Substitutions in a nanobody against a TIGR03067 domain-containing protein

The target was a TIGR03067 domain-containing protein from a Planctomycetota bacterium.

Target sequence: MLLLASLLALAAEPISEAGIKELKALEGDWHLERLDAEGQMTLISPNDPANRPVVAIKGTKWKIANNDKPVVVTLIDPSVTPKLIDLDLPNGDGKPNSREGIYRIEGDRLFICIHVGGGKERPAGFEKAGSEQTVQAVLIRRKD

Starting nanobody, numbered sequentially along its chain: EVQLVESGGGLVQAGGSLRLSCVASGINIGYEFMAWYRQPPGNERDWVATIFGDSIVYADSVKGRFTVSRDNAKNTLYLQMNSLEPEDTATYYCWDLYDNIWGQGTLVTVSS

A model of the two together, with the target as the first chain:
Amino acid sequence: MLLLASLLALAAEPISEAGIKELKALEGDWHLERLDAEGQMTLISPNDPANRPVVAIKGTKWKIANNDKPVVVTLIDPSVTPKLIDLDLPNGDGKPNSREGIYRIEGDRLFICIHVGGGKERPAGFEKAGSEQTVQAVLIRRKD
Amino acid sequence: EVQLVESGGGLVQAGGSLRLSCVASGINIGYEFMAWYRQPPGNERDWVATIFGDSIVYADSVKGRFTVSRDNAKNTLYLQMNSLEPEDTATYYCWDLYDNIWGQGTLVTVSS
Repeated sequence: MLLLASLLALAAEPISEAGIKELKALEGDWHLERLDAEGQMTLISPNDPANRPVVAIKGTKWKIANNDKPVVVTLIDPSVTPKLIDLDLPNGDGKPNSREGIYRIEGDRLFICIHVGGGKERPAGFEKAGSEQTVQAVLIRRKD
Repeated sequence: EVQLVESGGGLVQAGGSLRLSCVASGINIGYEFMAWYRQPPGNERDWVATIFGDSIVYADSVKGRFTVSRDNAKNTLYLQMNSLEPEDTATYYCWDLYDNIWGQGTLVTVSS
């Protein structure tokens, strides 16, 4: 069936059934509430939440703010601990810009911790998130 | 190889203005999550402002006085600082999140 094959093709690469369900659960708009980097926690617009950058999650293409190129989810695996997420970050030189990461969900907050800088080293856990060549973004689901 | 080079710092009297530049190479700043930070003498590094796409967010202490902009053709991020106060005295750094790269910093001294 052409329609079924098209749906399976969209779901197949590189997505498990559990990963598909997870992306569906994450769909919607989120605000960037906090950014942890270089051992420092930075609250984003704590007195003006409406001015926080928006992360629009739909499938594997995540639009951050009004950037015309999305972040692309290339791996999401909720079946292991810590849960895994890999992102392909946009850049202008055409080269792959893949970052290995972990995520967790607590209530209406999504914590994403990725490796940054050179090399590819998935963070081992959240204890040192925002340090040791990692950055953690904390998203809060948009109420409006 | 990613590099960020800040410039434009100097000595200025309170109430004055300075424009800082951060010239990037090895990345296209139009697609990056970038920020300005500052480190006052003897203190921790403080966040000043973040830019990603058309989204610019400022720390409360600089809102209305500082403006971030960029020139994609020159691959340069700017920080326009107006109505400077002695408390703005710091070394100012630009930062690129994706590669976790800092510039060397440029010193701004605001005298009373």

Every structure and outcome here was a computer prediction, not a laboratory measurement.

1. We begin with Y31->S in CDR1 and W95->I in CDR3, which together ranked far lower than the starting design, our first reference. The binder's Y31 had rested against target K69, N91 and G92, and its W95 against target L35, A37 and V135. The mutant could not be placed with confidence. Losing aromatic surface probably hurt, but neither substitution could be blamed individually.

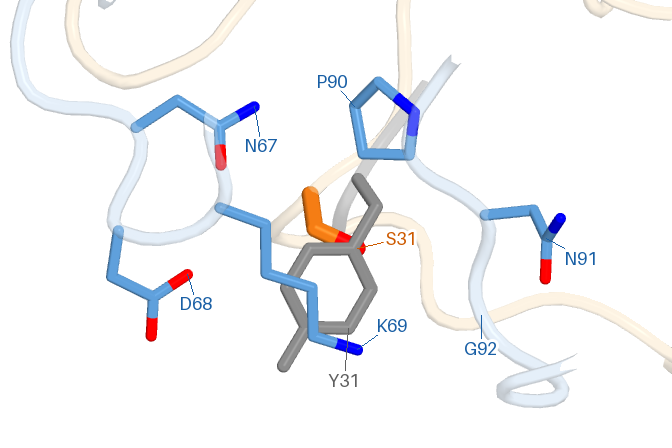
Y31->S near target K69, N91 and G92, with the old side chain gray, the new one orange and target residues blue. Each close-up shows one of several predicted models, with close polar atoms joined by dashes; the text goes by what most predictions agree on, which may be fewer bonds.

2. With Y98->W in CDR3, the modelled interface improved. Tyrosine had touched target L89 and made backbone hydrogen bonds with target R99 and G117. Tryptophan gave up the G117 bond, kept the rest and reached target V71, so its larger ring seemed to suit this hydrophobic patch. Elsewhere, binder Y37 gained a hydrogen bond to target T42, and binder K63 a salt bridge to target D48. This mutant became the reference.

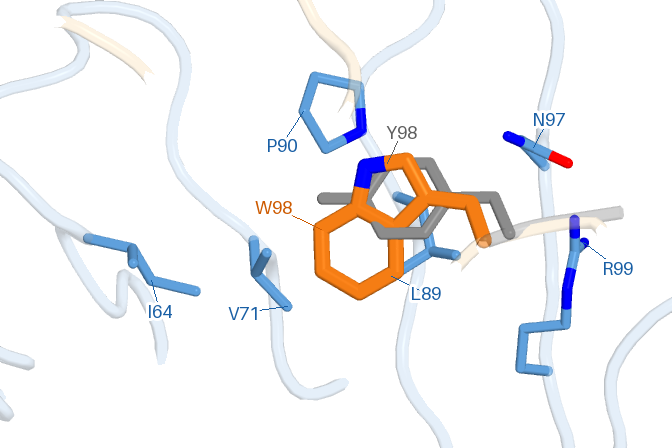
Y98->W with target V71, L89 and R99.

3. V57->A, in CDR2, underperformed in silico. Valine had sat against target S45 and P53, whereas alanine only grazed target I44, S45 and N51. A lone methyl group was probably too short to fill the space, and valine stayed.

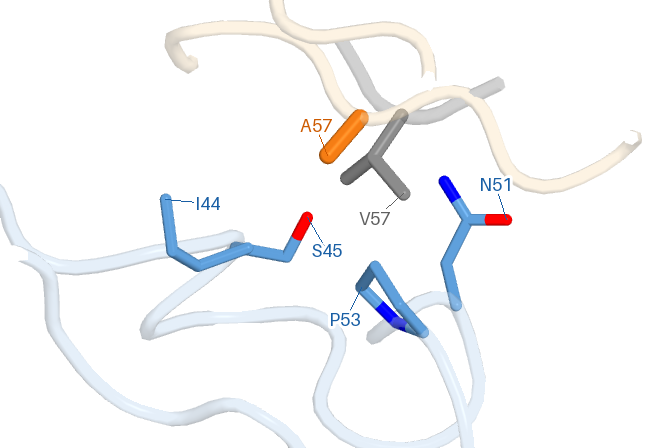
V57->A with target I44, S45, N51 and P53.

4. Also in CDR2, G53->S lowered the predicted affinity. Glycine had hardly met target A65 and N67, while serine leaned on N67 and hydrogen-bonded to its backbone. However, binder Y37, W47 and S55 lost packing against target T42, S45 and A65, respectively. The local gain may have cost the fit elsewhere, and the reference stood.

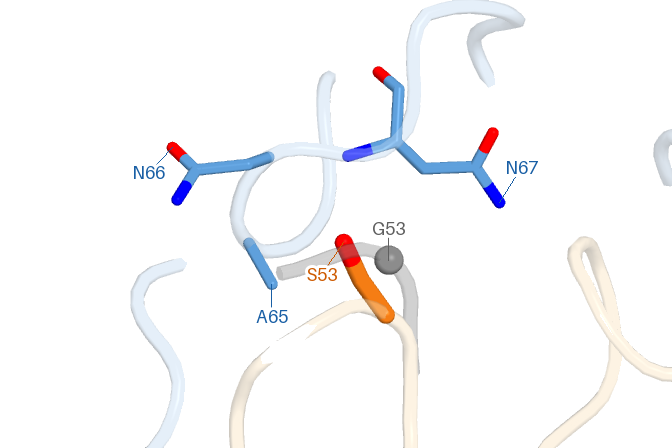
G53->S with target A65, N66 and N67.

5. The modelled interface deteriorated with N100->Q in CDR3. Asparagine had hydrogen-bonded to target E38 while touching target V116. Glutamine lay against target V116 and G117 without that bond, suggesting that one extra methylene misplaced the amide. Binder Y37 also lost its bond to target T42. Asparagine was retained.

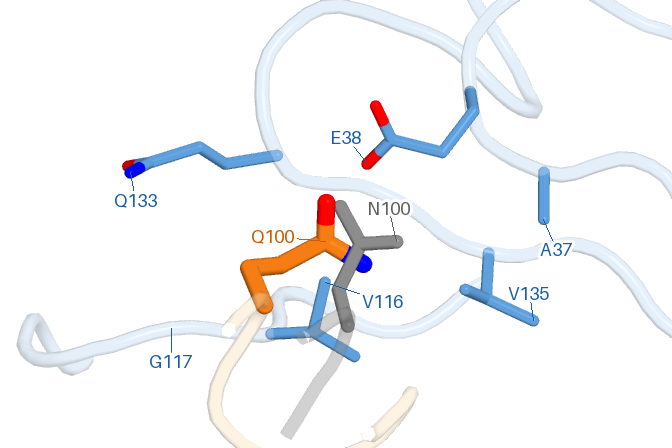
N100->Q with target E38, V116 and G117.

6. N100->K also ranked lower than the reference. Lysine replaced asparagine's hydrogen bond with a salt bridge to target E38 and touched target V116 and Q133. That looked attractive, but binder Y37 and W47 lost contact with target T42 and I44, respectively. Complementary charge apparently could not make up for a long, flexible side chain here.

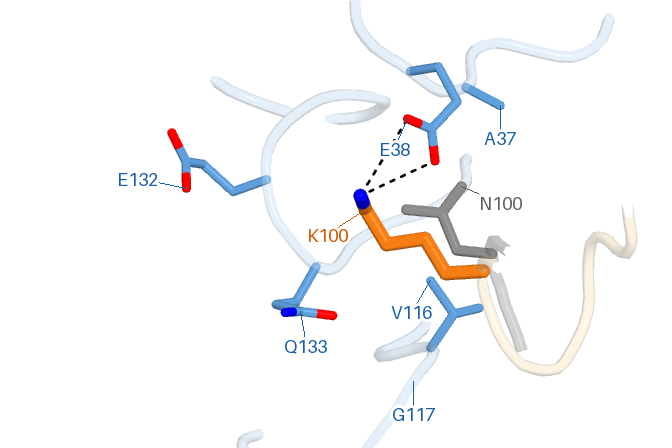
N100->K with target E38, V116 and Q133.

7. For N100->L, predicted affinity decreased. Leucine, close to asparagine in size, fitted against target E38, V116 and Q133 but could not donate a hydrogen bond. With glutamine and lysine, this suggested that the site preferred a side chain both short and polar. The reference was unchanged.

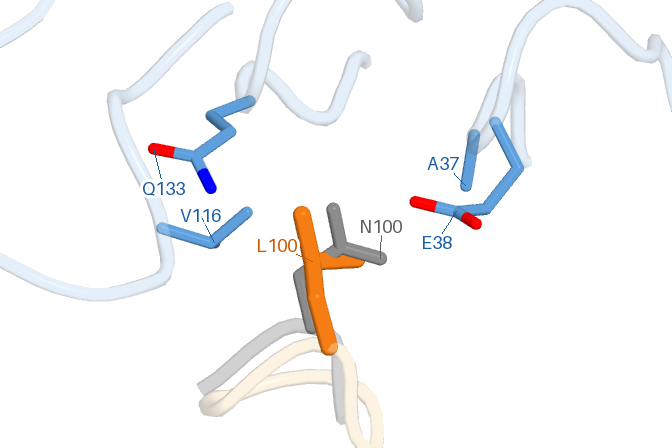
N100->L with target E38, V116 and Q133.

8. Back in CDR2, the G53->F mutant underperformed in silico. Where glycine had made little contact, the ring pressed on target I64 and N67, while neighbouring binder F52 lost N67 and picked up target P53. Since serine had also fared worse, the loop may have needed glycine's small size or backbone freedom, and glycine stayed.

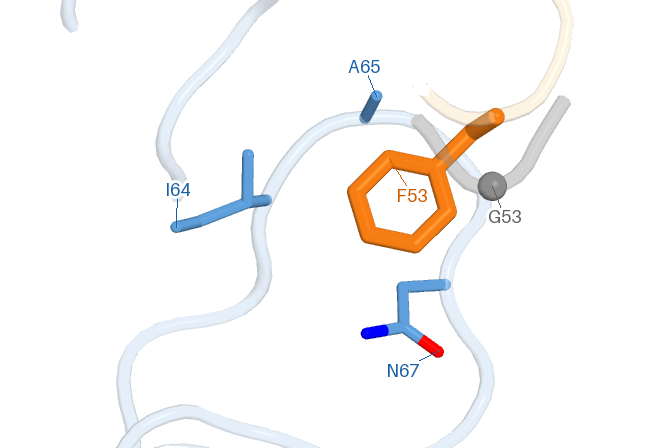
G53->F with target I64, A65 and N67.

9. Next came V57->Q in CDR2 with D99->N in CDR3, and predicted affinity increased. Like valine, glutamine touched target P53, but it traded target S45 for I44 and hydrogen-bonded to the backbone of target N51. Binder position 99 lost its salt bridge to target R99, and the new asparagine only brushed target R99, V116 and G117. Glutamine's reach offered a plausible explanation, though the credit could not be divided. Both substitutions entered the reference.

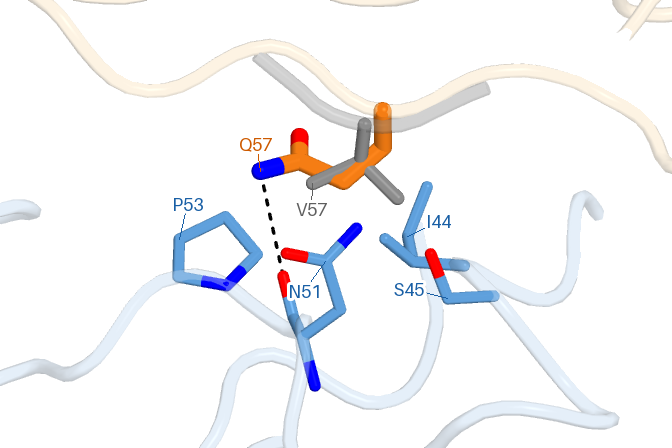
V57->Q with target I44, S45, N51 and P53.

10. The CDR2 mutant F52->I outperformed that reference in silico. Phenylalanine had contacted target I64 and N67, whereas isoleucine settled against target P53 and I64. Binder D54 gained a backbone-to-backbone hydrogen bond with target A65, and binder W98 reached target I114. A compact, branched side chain may have let the loop sit more snugly. This became the new reference.

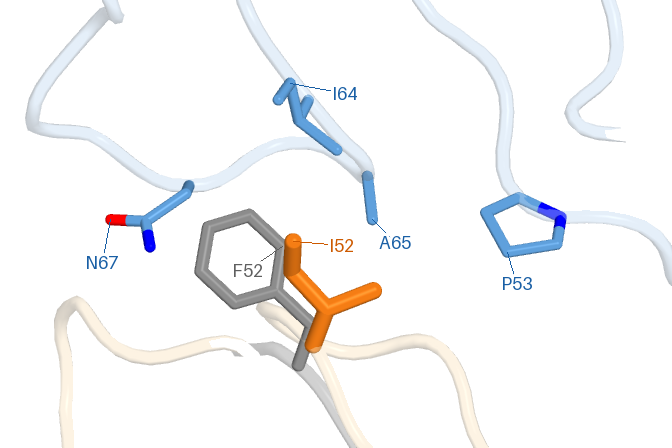
F52->I with target P53, I64, A65 and N67.

11. Combining Q57->F with N99->D made the modelled interface deteriorate sharply. Phenylalanine lay against target I44, R52 and P53 but lacked glutamine's bond to target N51. In the reference, binder N99 had by now formed hydrogen bonds to target R99 and the backbone of G117, and aspartate exchanged these for a salt bridge to R99. Binder F33 also left target L32 and L35. The shares of blame were unclear, and neither substitution was kept.

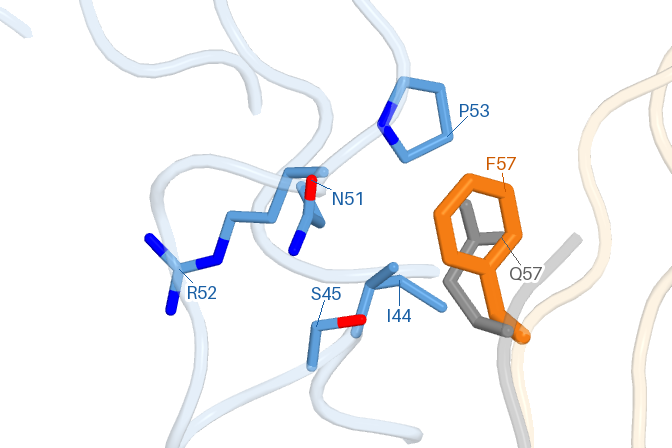
Q57->F with target I44, N51, R52 and P53.

12. On its own, Q57->Y ranked lower. Tyrosine preserved glutamine's contacts with target I44 and P53, kept a hydrogen bond to the target N51 backbone and added target S45. Yet binder F33, I52 and D54 lost their contacts with target L32, I64 and A65, respectively. The bulky ring probably displaced its neighbours, so the N51 bond alone was not enough. Glutamine remained.

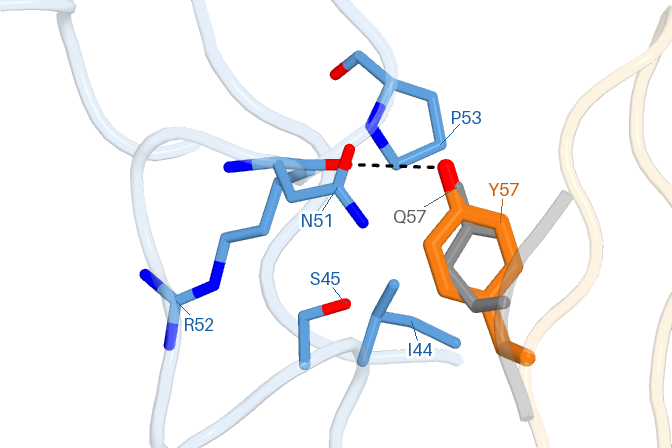
Q57->Y with target I44, S45, N51 and P53.

13. Predicted affinity fell with N100->V. Valine touched target E38 and V116 but lost asparagine's hydrogen bond to E38. Binder R45 also lost its backbone bond to target Q40, and binder W95 its contact with target V135. A short side chain apparently had to be polar too, and the reference held.

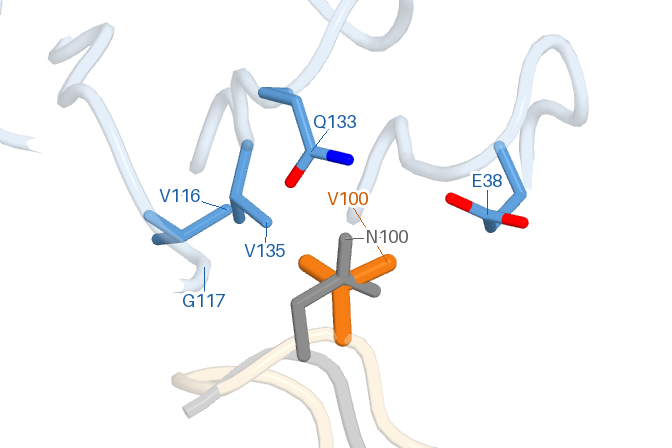
N100->V with target E38 and V116.

14. The CDR2 pair G53->I and Q57->N underperformed in silico. Isoleucine lay along target A65, N66 and N67, which glycine had left largely free. Asparagine kept glutamine's contacts with target I44 and N51 and added a hydrogen bond to target S45, but no longer reached target P53. Binder F33 and I52 lost hydrophobic contacts as well. Either substitution could have been responsible, and both were dropped.

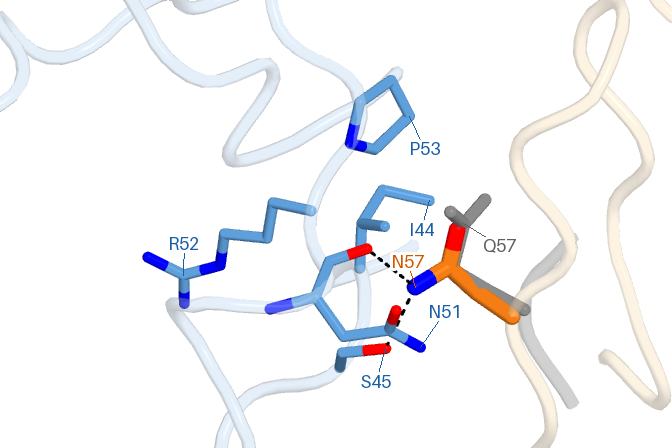
Q57->N with target I44, S45, N51 and P53.

15. In CDR3, W98->L together with N99->R ranked far lower. Leucine retained target L89 and the backbone bond to target R99, but lost tryptophan's contacts with target I64 and I114. The binder's new arginine kept the backbone bond to target G117 but not asparagine's bond to target R99. An underfilled hydrophobic patch and repulsion between arginines were both plausible causes, and the reference stayed.

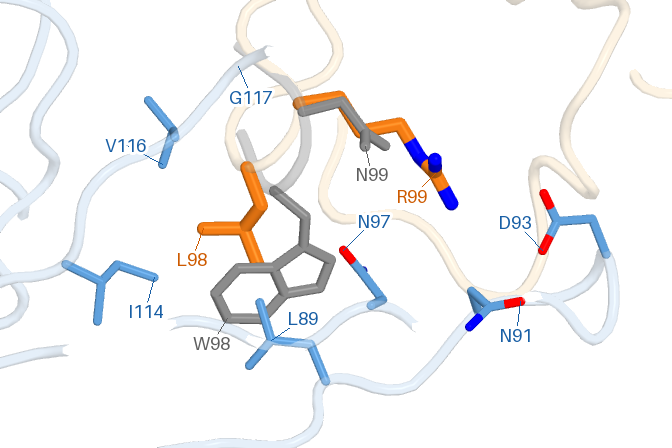
W98->L and N99->R with target L89, I114, V116 and G117.

16. With N28->Q in CDR1, the modelled interface deteriorated. Asparagine had made no consistent contact with the target, while glutamine touched target G92, as binder Y31 now did too. These contacts did not explain the decline. The substitution was not kept.

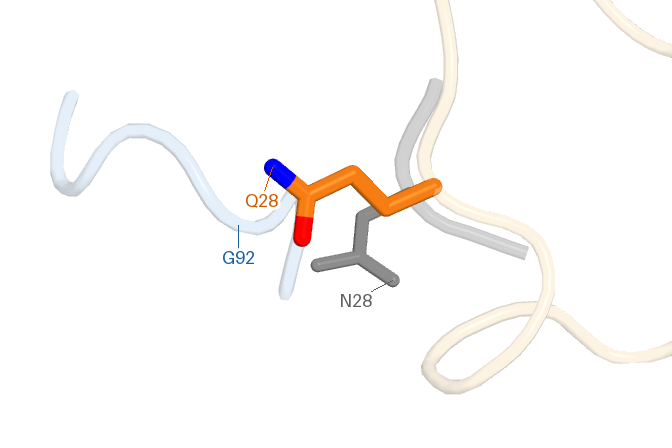
N28->Q with target G92.

The best design overall was therefore the mutant from trial 10, carrying F52->I, V57->Q, Y98->W and D99->N. It ranked far higher than the start, with a moderately confident predicted interface.

Final sequence: EVQLVESGGGLVQAGGSLRLSCVASGINIGYEFMAWYRQPPGNERDWVATIIGDSIQYADSVKGRFTVSRDNAKNTLYLQMNSLEPEDTATYYCWDLWNNIWGQGTLVTVSS

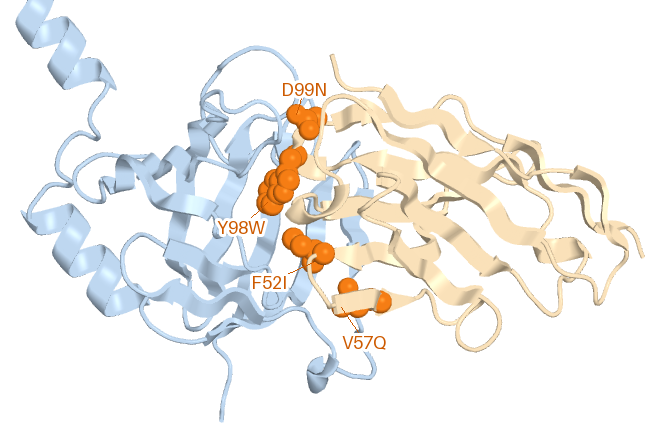
The whole final complex, with the target pale blue, the binder pale orange and side chains that differ from the start as orange spheres.

So what did this target want from a binder? In CDR3, the predictions favored tryptophan at 98, covering target I64, L89 and I114, and asparagine at 100, bonding to target E38. They also favored neutral asparagine at 99 beside target R99, although that position was never changed alone. In CDR2, they favored a compact hydrophobic residue at 52 against target P53 and I64, glycine at 53, and glutamine at 57, which spanned target I44 and P53 and reached the N51 backbone.

Around these, binder F33, W95 and L97 covered the hydrophobic surface of target L32, L35, A37 and V135, while binder Y31 lay against target K69, P90 and N91. The binder's framework contributed through R45, W47, D60 and W102, whose roles went untested.

The predictions argued against shrinking binder Y31 and W95 together, pairing a smaller residue at 98 with arginine at 99, adding a side chain at 53, placing alanine or an aromatic ring at 57, and making 100 longer or nonpolar. Above all, they favored side chains that fitted without disturbing their neighbours, since a new hydrogen bond or salt bridge often accompanied a lower rank when packing was lost elsewhere.